# Nanobody mutations against a PAAR repeat protein

The target is a PAAR repeat-containing protein from the Burkholderia cepacia complex, possibly just one domain of it. Its binding site is made of loops.

Target sequence: MKRPICVGDATTHGGVVKTASSTFDLDGRKVALLHDVVSCPEHGDNPIMECGEGYSEGGRKWVVHRCRTRCGSQVIASSTGMKIA

Starting nanobody: DVQLVESGGGSVQAGGSLRLSCAASGKTSSLLAMGWFRQAPGKEREGVAAGYVFGTRRYYADSVKGRFTVSLDNAENTVYLQMNSLKPEDTALYYCAASDRPYGKLLDPTFWNYWGQGTQVTVSS

Here is the predicted structure of the unmutated complex.
Amino acid sequence: MKRPICVGDATTHGGVVKTASSTFDLDGRKVALLHDVVSCPEHGDNPIMECGEGYSEGGRKWVVHRCRTRCGSQVIASSTGMKIA
Amino acid sequence: DVQLVESGGGSVQAGGSLRLSCAASGKTSSLLAMGWFRQAPGKEREGVAAGYVFGTRRYYADSVKGRFTVSLDNAENTVYLQMNSLKPEDTALYYCAASDRPYGKLLDPTFWNYWGQGTQVTVSS
């Protein structure tokens, strides 16, 4: 599974994840679900339009690393798991 | 479809240290959590230390806080338990556990759906 996205995570357009509708708390921050909102300094607030393949809550799947938003940005997980081992 | 293999158990004198390792193999991309449980003879299995694969927070039983450290190596799908200042009361069969469930209490054994066979830790006085 790709790394989940939490409220406060960055976008590739310089925005942040503003809402996270799940009840799952990862290190004190909630995981975002499909259609949760990002801010964007270029395009204004807009929804996340992609999700992961795994977990869901209330019929909405978890958002994962590099899911796209309506404005074309990607959400970036706040920590890298690849080389921290 | 996830296999867990523990290693590093053994016998030590009180005050000693051991490091347990557990490697996960198989369908590991769905795992959210890894951790350690233990069961002493005549007692129920209890949670020792655990964490979410993607998180940095670690959760410990009160009886081991400050003495045991759990760490996760996400690239290797491996969890470690560093056990310092061991006491005879730490004598138990230690199980590695993993979960692909997003909700529940990490130190509750019912949360976990994959289990290793266990490695014995014996601490003599």

All structures and outcomes here are computer predictions, not measurements. Numbering is sequential along each chain, with no antibody scheme applied. Each candidate mutates the nanobody and is compared with the working design, the best so far.

## 1. T56A and Y103N

Problem: In the binder's CDR2, T56 hydrogen-bonds to target D27. In CDR3, Y103 contacts target F24 and E57. Are T56A and Y103N predicted to help, hinder or do neither?

Solution: They help, and both carry forward. The pose shifts, A56 keeps only the backbone bond to D27, and N103 hydrogen-bonds to the target backbone at T23 and D25. Its short amide may suit that backbone, though neither mutation is tested alone.

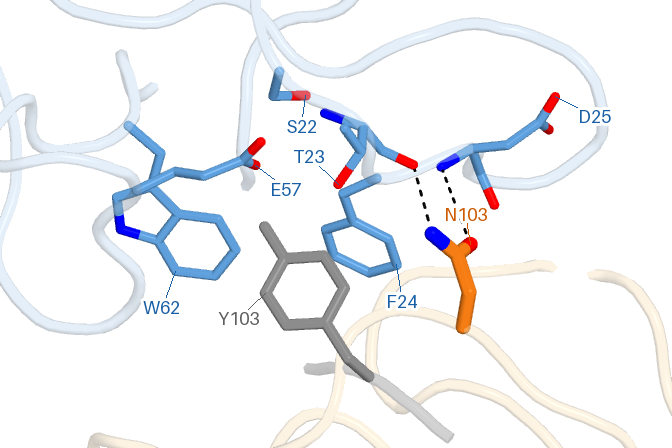
Y103N near target T23, F24 and D25, with the old side chain gray, the new one orange and target residues blue. In every panel, a dashed line is a polar contact in that particular model; the description keeps to bonds found in a majority of the models.

## 2. R58L and P102I

Problem: Binder R58 (CDR2) has no steady contact, while P102 (CDR3) packs against target F24 and Y55. Could R58L with P102I boost predicted affinity?

Solution: Yes, it likely does, and this becomes the working design. I102 keeps both aromatic partners, L58 meets target M82, and binder residues 53 to 55 gain backbone bonds with target G81 and M82. Nonpolar leucine plausibly suits methionine better than arginine does.

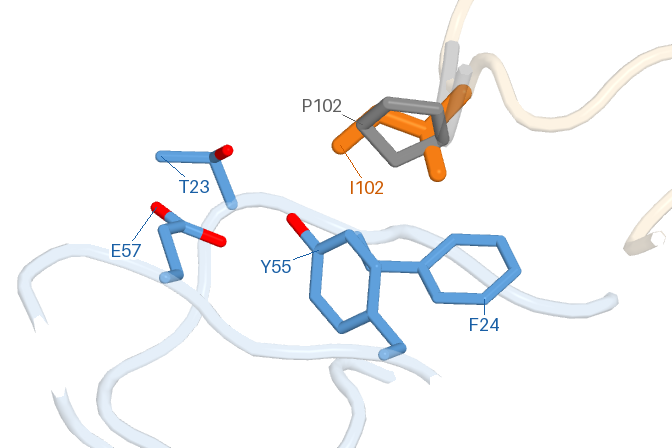
P102I near target F24 and Y55.

## 3. Y52R and A56T

Problem: In CDR2, Y52 rests on target F24 and L26, and A56 bonds through its backbone to D27. True or false: Y52R with A56T favors predicted binding.

Solution: False; it strongly disfavors it. T56 adds contacts with target D27 and T80, but R52 loses F24, and backbone bonds to G81 and M82 break. Arginine probably suits this hydrophobic patch poorly.

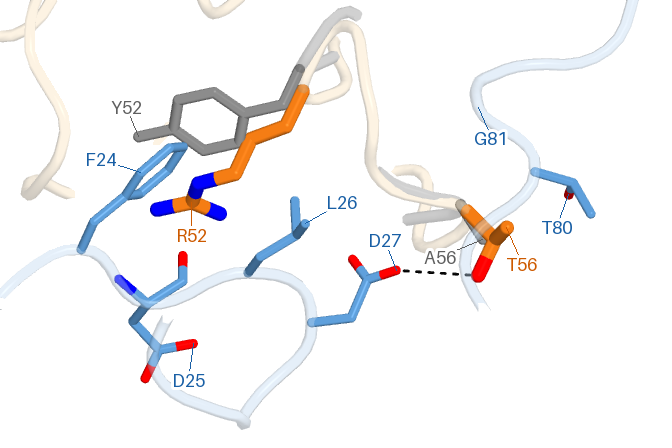
Y52R and A56T near target F24, L26, D27 and T80.

## 4. G55H and I102L

Problem: Binder G55 (CDR2) pairs its backbone with target M82, and I102 contacts target F24 and Y55. With G55H and I102L, would modelled binding get stronger?

Solution: No, it would weaken sharply, with no reliable pose. The loop may need glycine's small size or flexibility, but leucine could also be responsible.

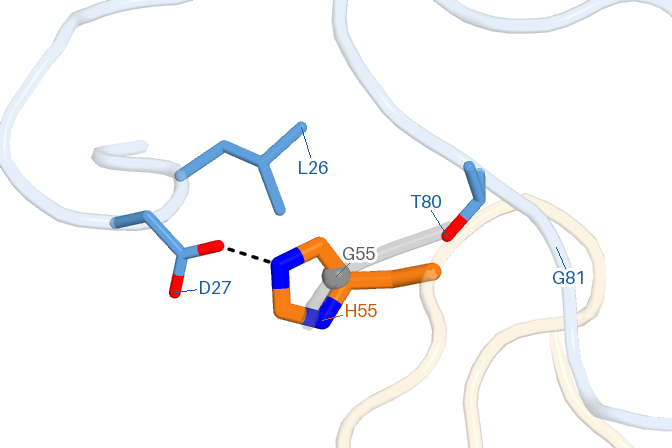
G55H near target L26, D27, T80 and G81.

## 5. Y52W and A56T

Problem: Binder Y52 contacts target F24 and L26, and A56 contacts D27. Is predicted binding better after Y52W and A56T?

Solution: No, it is worse. W52 keeps both partners and T56 adds a bond to D27, but binder F54 loses target K2 and G81. Candidate 3 differs only at 52 and falls further, suggesting that a ring suits this position better than a charge.

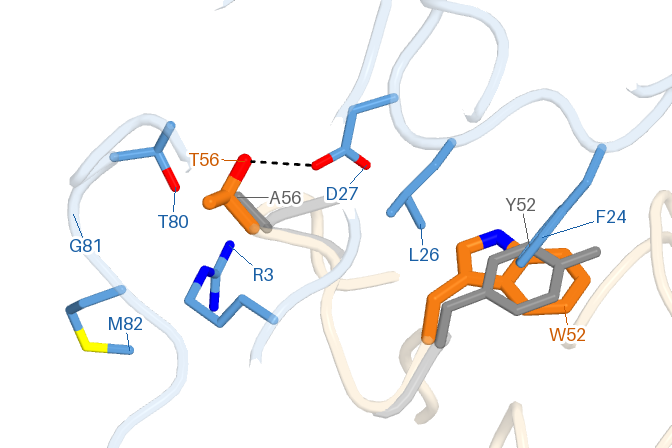
Y52W and A56T near target F24, L26 and D27.

## 6. I102F and N103V

Problem: Binder I102 packs against target F24 and Y55, and N103 bonds to the T23 and D25 backbone. What is the predicted verdict on I102F with N103V?

Solution: A major hindrance. F102 trades target Y55 for D25, and V103 makes no lasting contact. Valine's side chain cannot hydrogen-bond, which likely contributes.

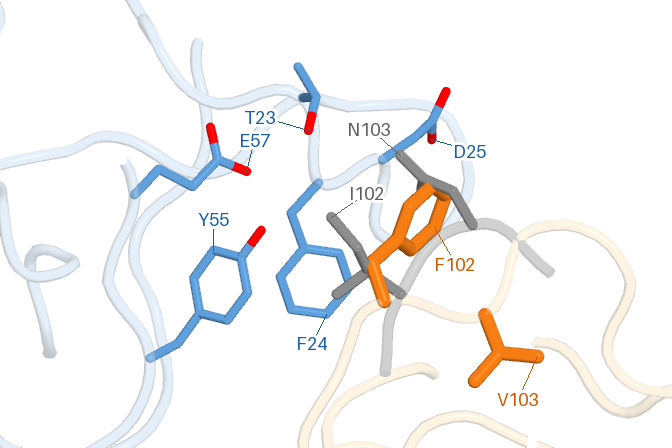
I102F and N103V near target T23, F24, D25 and Y55.

## 7. F54L and R57L

Problem: In CDR2, F54 contacts target M1 through P4, W62 and G81, while R57 bonds through its backbone to D27. Could F54L with R57L raise computed affinity?

Solution: No, it likely falls steeply, and no convincing complex emerges. Leucine may not cover what the ring does, and a positive charge near acidic D27 also disappears.

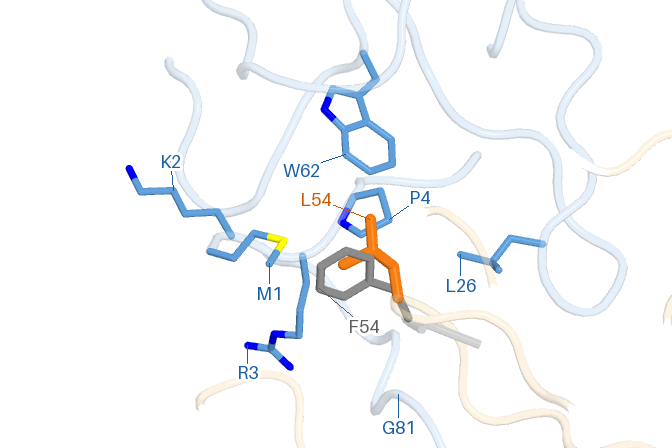
F54L laid onto the working design's pose, near target M1 through P4 and W62.

## 8. T28Y, S29M and V53I

Problem: In CDR1, T28 has no steady contact and S29 grazes target M1 and G54. In CDR2, V53 pairs its backbone with target M82. True or false: T28Y, S29M and V53I together favor predicted binding.

Solution: True, and all three carry forward. M29 packs against target M1, I53 keeps the backbone bond, and Y28 still lacks a steady partner. The added nonpolar contact may explain the gain, though it is not isolated.

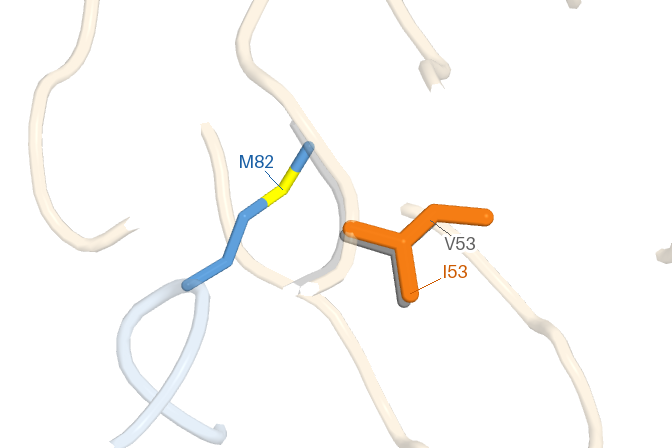
V53I near target M82.

## 9. F54I and A56V

Problem: Binder F54 lies against target M1, R3, P4 and W62, and A56 bonds to D27. With F54I and A56V, would predicted binding strengthen?

Solution: No, it would weaken greatly, leaving the placement uncertain. Both new side chains branch near the backbone and may crowd the loop, and the ring is lost.

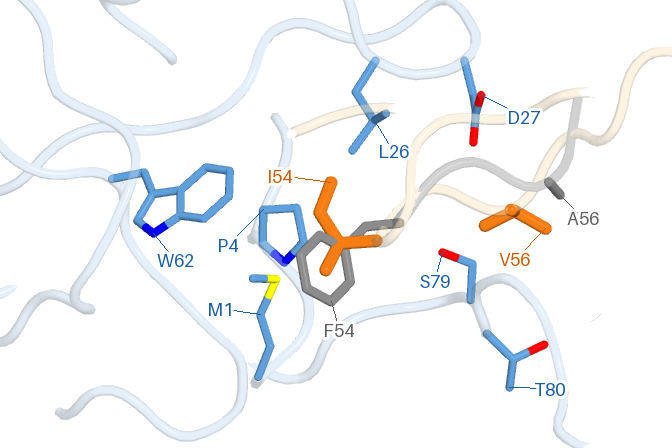
F54I and A56V near target M1, P4, D27 and W62.

## 10. Y52T, F54W and A56I

Problem: Binder Y52 covers target F24 and L26, F54 the N-terminus and W62, and A56 meets D27. Is modelled binding better after Y52T, F54W and A56I?

Solution: No, it is far worse, without a dependable pose. Shrinking one ring while enlarging two nearby side chains probably spoils the fit of CDR2.

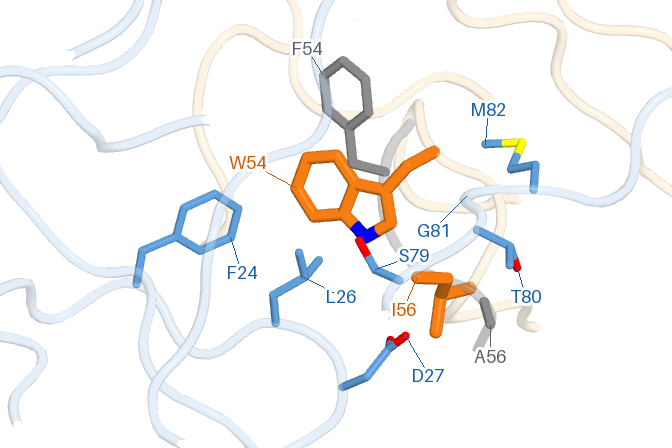
F54W and A56I laid onto the working design's pose, near target L26, D27 and T80.

## 11. L32K, G55F and R57K

Problem: Binder L32 (CDR1) touches target F24, Y55 and W62. Binder G55 bonds to target M82, and R57 bonds to and packs against D27. Are L32K, G55F and R57K a predicted help or hindrance?

Solution: A severe hindrance, with no trustworthy pose. A charge among aromatic rings and bulk in place of glycine are both plausible causes.

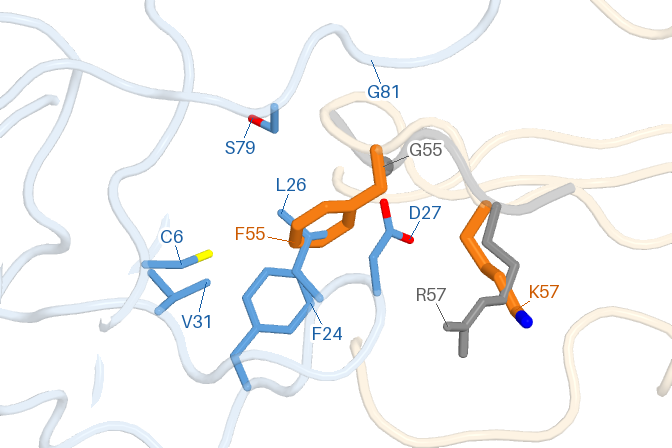
G55F and R57K laid onto the working design's pose, near target L26, D27 and G81.

## 12. A56I and R57K

Problem: Binder A56 and R57 both bond through their backbones to target D27, which R57 also packs against. Could A56I with R57K boost expected affinity?

Solution: No, it likely drops a long way. Both bonds survive and I56 reaches target T80, but K57 loses the packing on D27. These modest changes do not fully explain the drop.

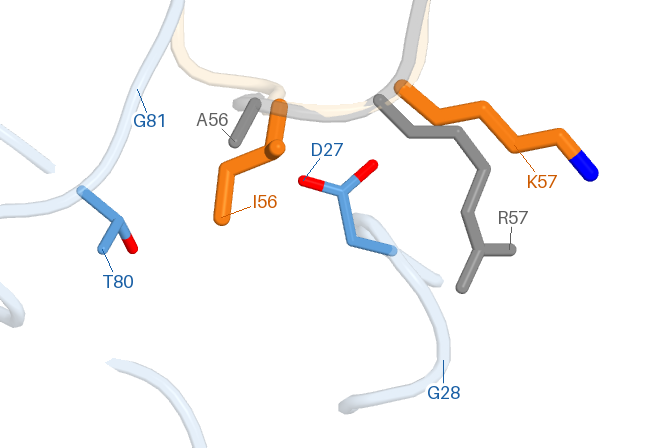
A56I and R57K near target D27 and T80.

## 13. L32H and R57S

Problem: Binder L32 sits against target F24, Y55 and W62, and R57 against D27. True or false: L32H with R57S favors computed binding.

Solution: False; it is heavily disfavored, and the pose becomes uncertain. Histidine may be too polar for the aromatic cluster, and serine lacks arginine's reach and charge.

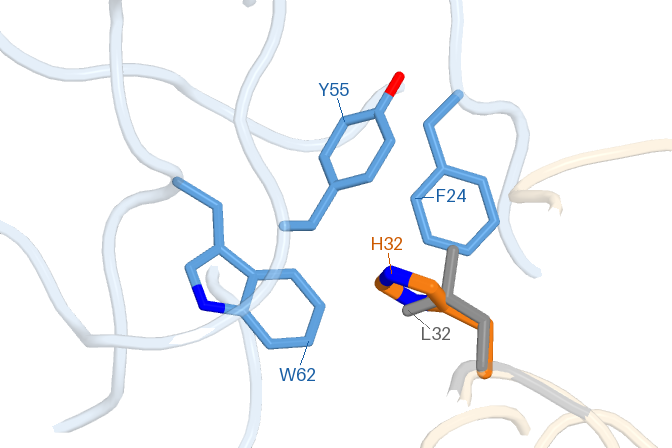
L32H laid onto the working design's pose, near target F24, Y55 and W62.

## 14. Y52F and I102L

Problem: Binder Y52 and I102 share target F24, and also touch target L26 and Y55, respectively. With Y52F and I102L, would predicted binding get stronger?

Solution: No, it would be much weaker, with no reliable pose. The contacts offer no explanation for such conservative changes. I102L also appears in candidate 4, making it a suspect.

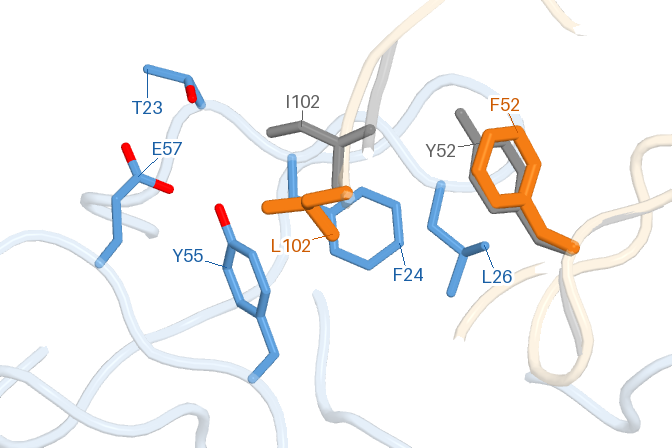
I102L and Y52F laid onto the working design's pose, near target F24, L26 and Y55.

## 15. L58Y and N103G

Problem: Binder L58 packs against target M82, and N103 bonds to the T23 and D25 backbone. Is predicted binding better after L58Y and N103G?

Solution: No, it is far worse, and no clear placement emerges. Glycine removes the hydrogen-bonding amide, and tyrosine may be too bulky beside M82.

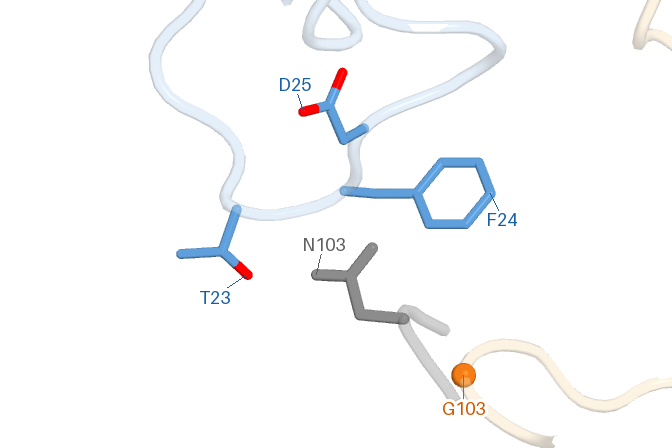
N103G near target T23, F24 and D25.

## 16. M34E and L58W

Problem: Binder M34 (CDR1) just brushes target M82, which L58 packs against. What is the predicted verdict on M34E with L58W?

Solution: A large hindrance. E34 finds no steady partner, W58 contacts target K83 instead, and binder G55 loses its bond to M82. Tryptophan may displace the loop, and position 34 usually faces a nanobody's core, where charge is costly.

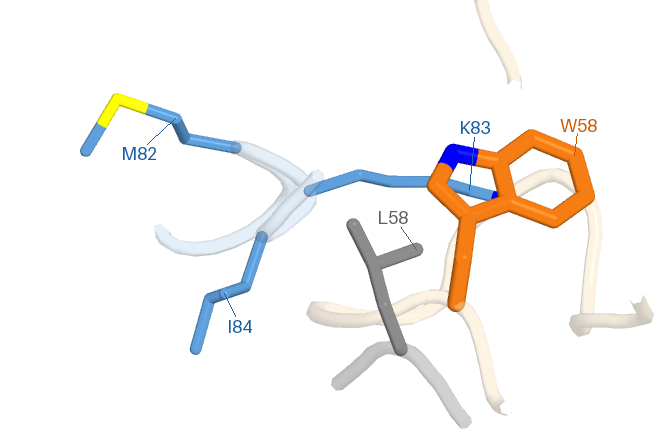
L58W near target M82, K83 and I84.

## 17. Y52W, I102P and N103Y

Problem: Binder Y52 contacts target F24 and L26, I102 contacts F24 and Y55, and N103 bonds to T23 and D25. Could Y52W, I102P and N103Y boost modelled affinity?

Solution: No, it likely falls sharply. W52 keeps its partners, P102 trades target Y55 for W62, and Y103 contacts target T23, F24 and E57. Binder E76 even gains a salt bridge to target R3. These additions apparently cannot replace the lost Y55 packing and backbone bonds.

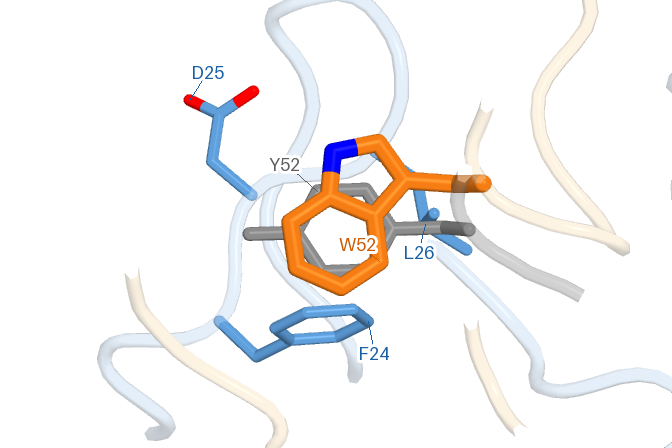
Y52W near target F24, D25 and L26.

## 18. A56T, L58R and I102P

Problem: Binder A56 contacts target D27, L58 contacts M82, and I102 contacts F24 and Y55. True or false: A56T, L58R and I102P favor predicted binding.

Solution: False; they strongly disfavor it. P102 keeps its partners and T56 gains contacts with target D27 and T80. But R58 only grazes M82, and binder I53, G55 and L72 lose their hold on it, which probably accounts for much of the decline.

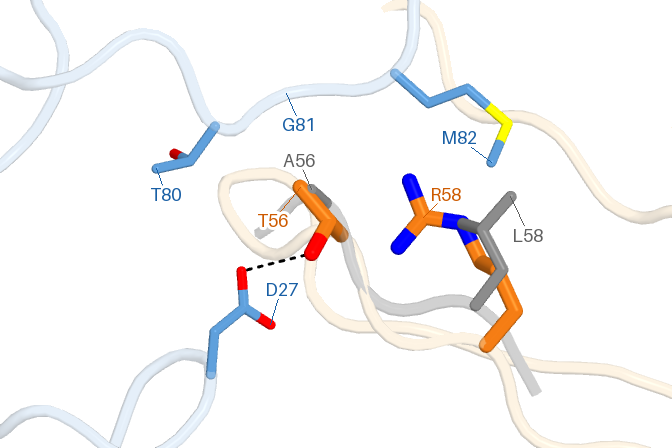
A56T and L58R near target D27, T80 and M82.

## The resulting design

Candidate 8 is the best overall, combining T28Y, S29M, V53I, T56A, R58L, P102I and Y103N. Its predicted binding is far better than the starting design's, and its interface is modelled with confidence.

Final sequence: DVQLVESGGGSVQAGGSLRLSCAASGKYMSLLAMGWFRQAPGKEREGVAAGYIFGARLYYADSVKGRFTVSLDNAENTVYLQMNSLKPEDTALYYCAASDRINGKLLDPTFWNYWGQGTQVTVSS

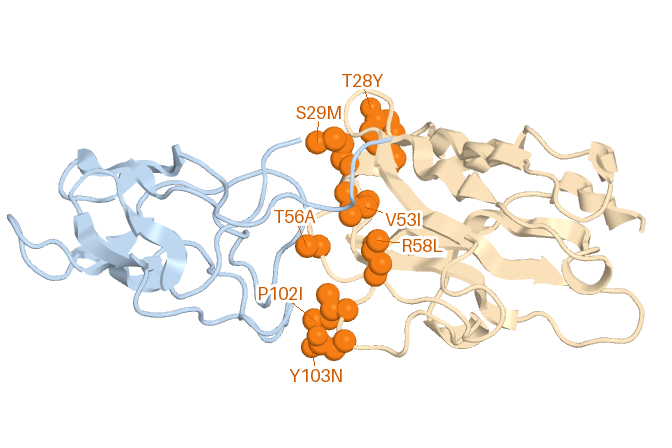
The final complex, with the target pale blue, the binder pale orange and mutated side chains as orange spheres.

## What this target wants

The predictions favor hydrophobic cover for the target's F24, L26, Y55 and W62, supplied by binder L32, Y52 and I102. They favor phenylalanine at binder 54 against the target's N-terminus, with methionine at 29 beside target M1.

Backbone bonds carry much of the rest. Binder I53 and G55 pair with target M82, supported by leucine at 58, while framework S71, L72 and Y80 extend the contact across target M82, K83 and A85. Small alanine at 56 and arginine at 57 meet target D27, and asparagine at 103 bonds to the target's T23 and D25 backbone.

The predictions argue against charge at binder 32, 34, 52 or 58, bulk at 55 or 56, rings at 58, and replacing F54, R57, I102 or N103. Because the mutations come in groups, each preference is an inference.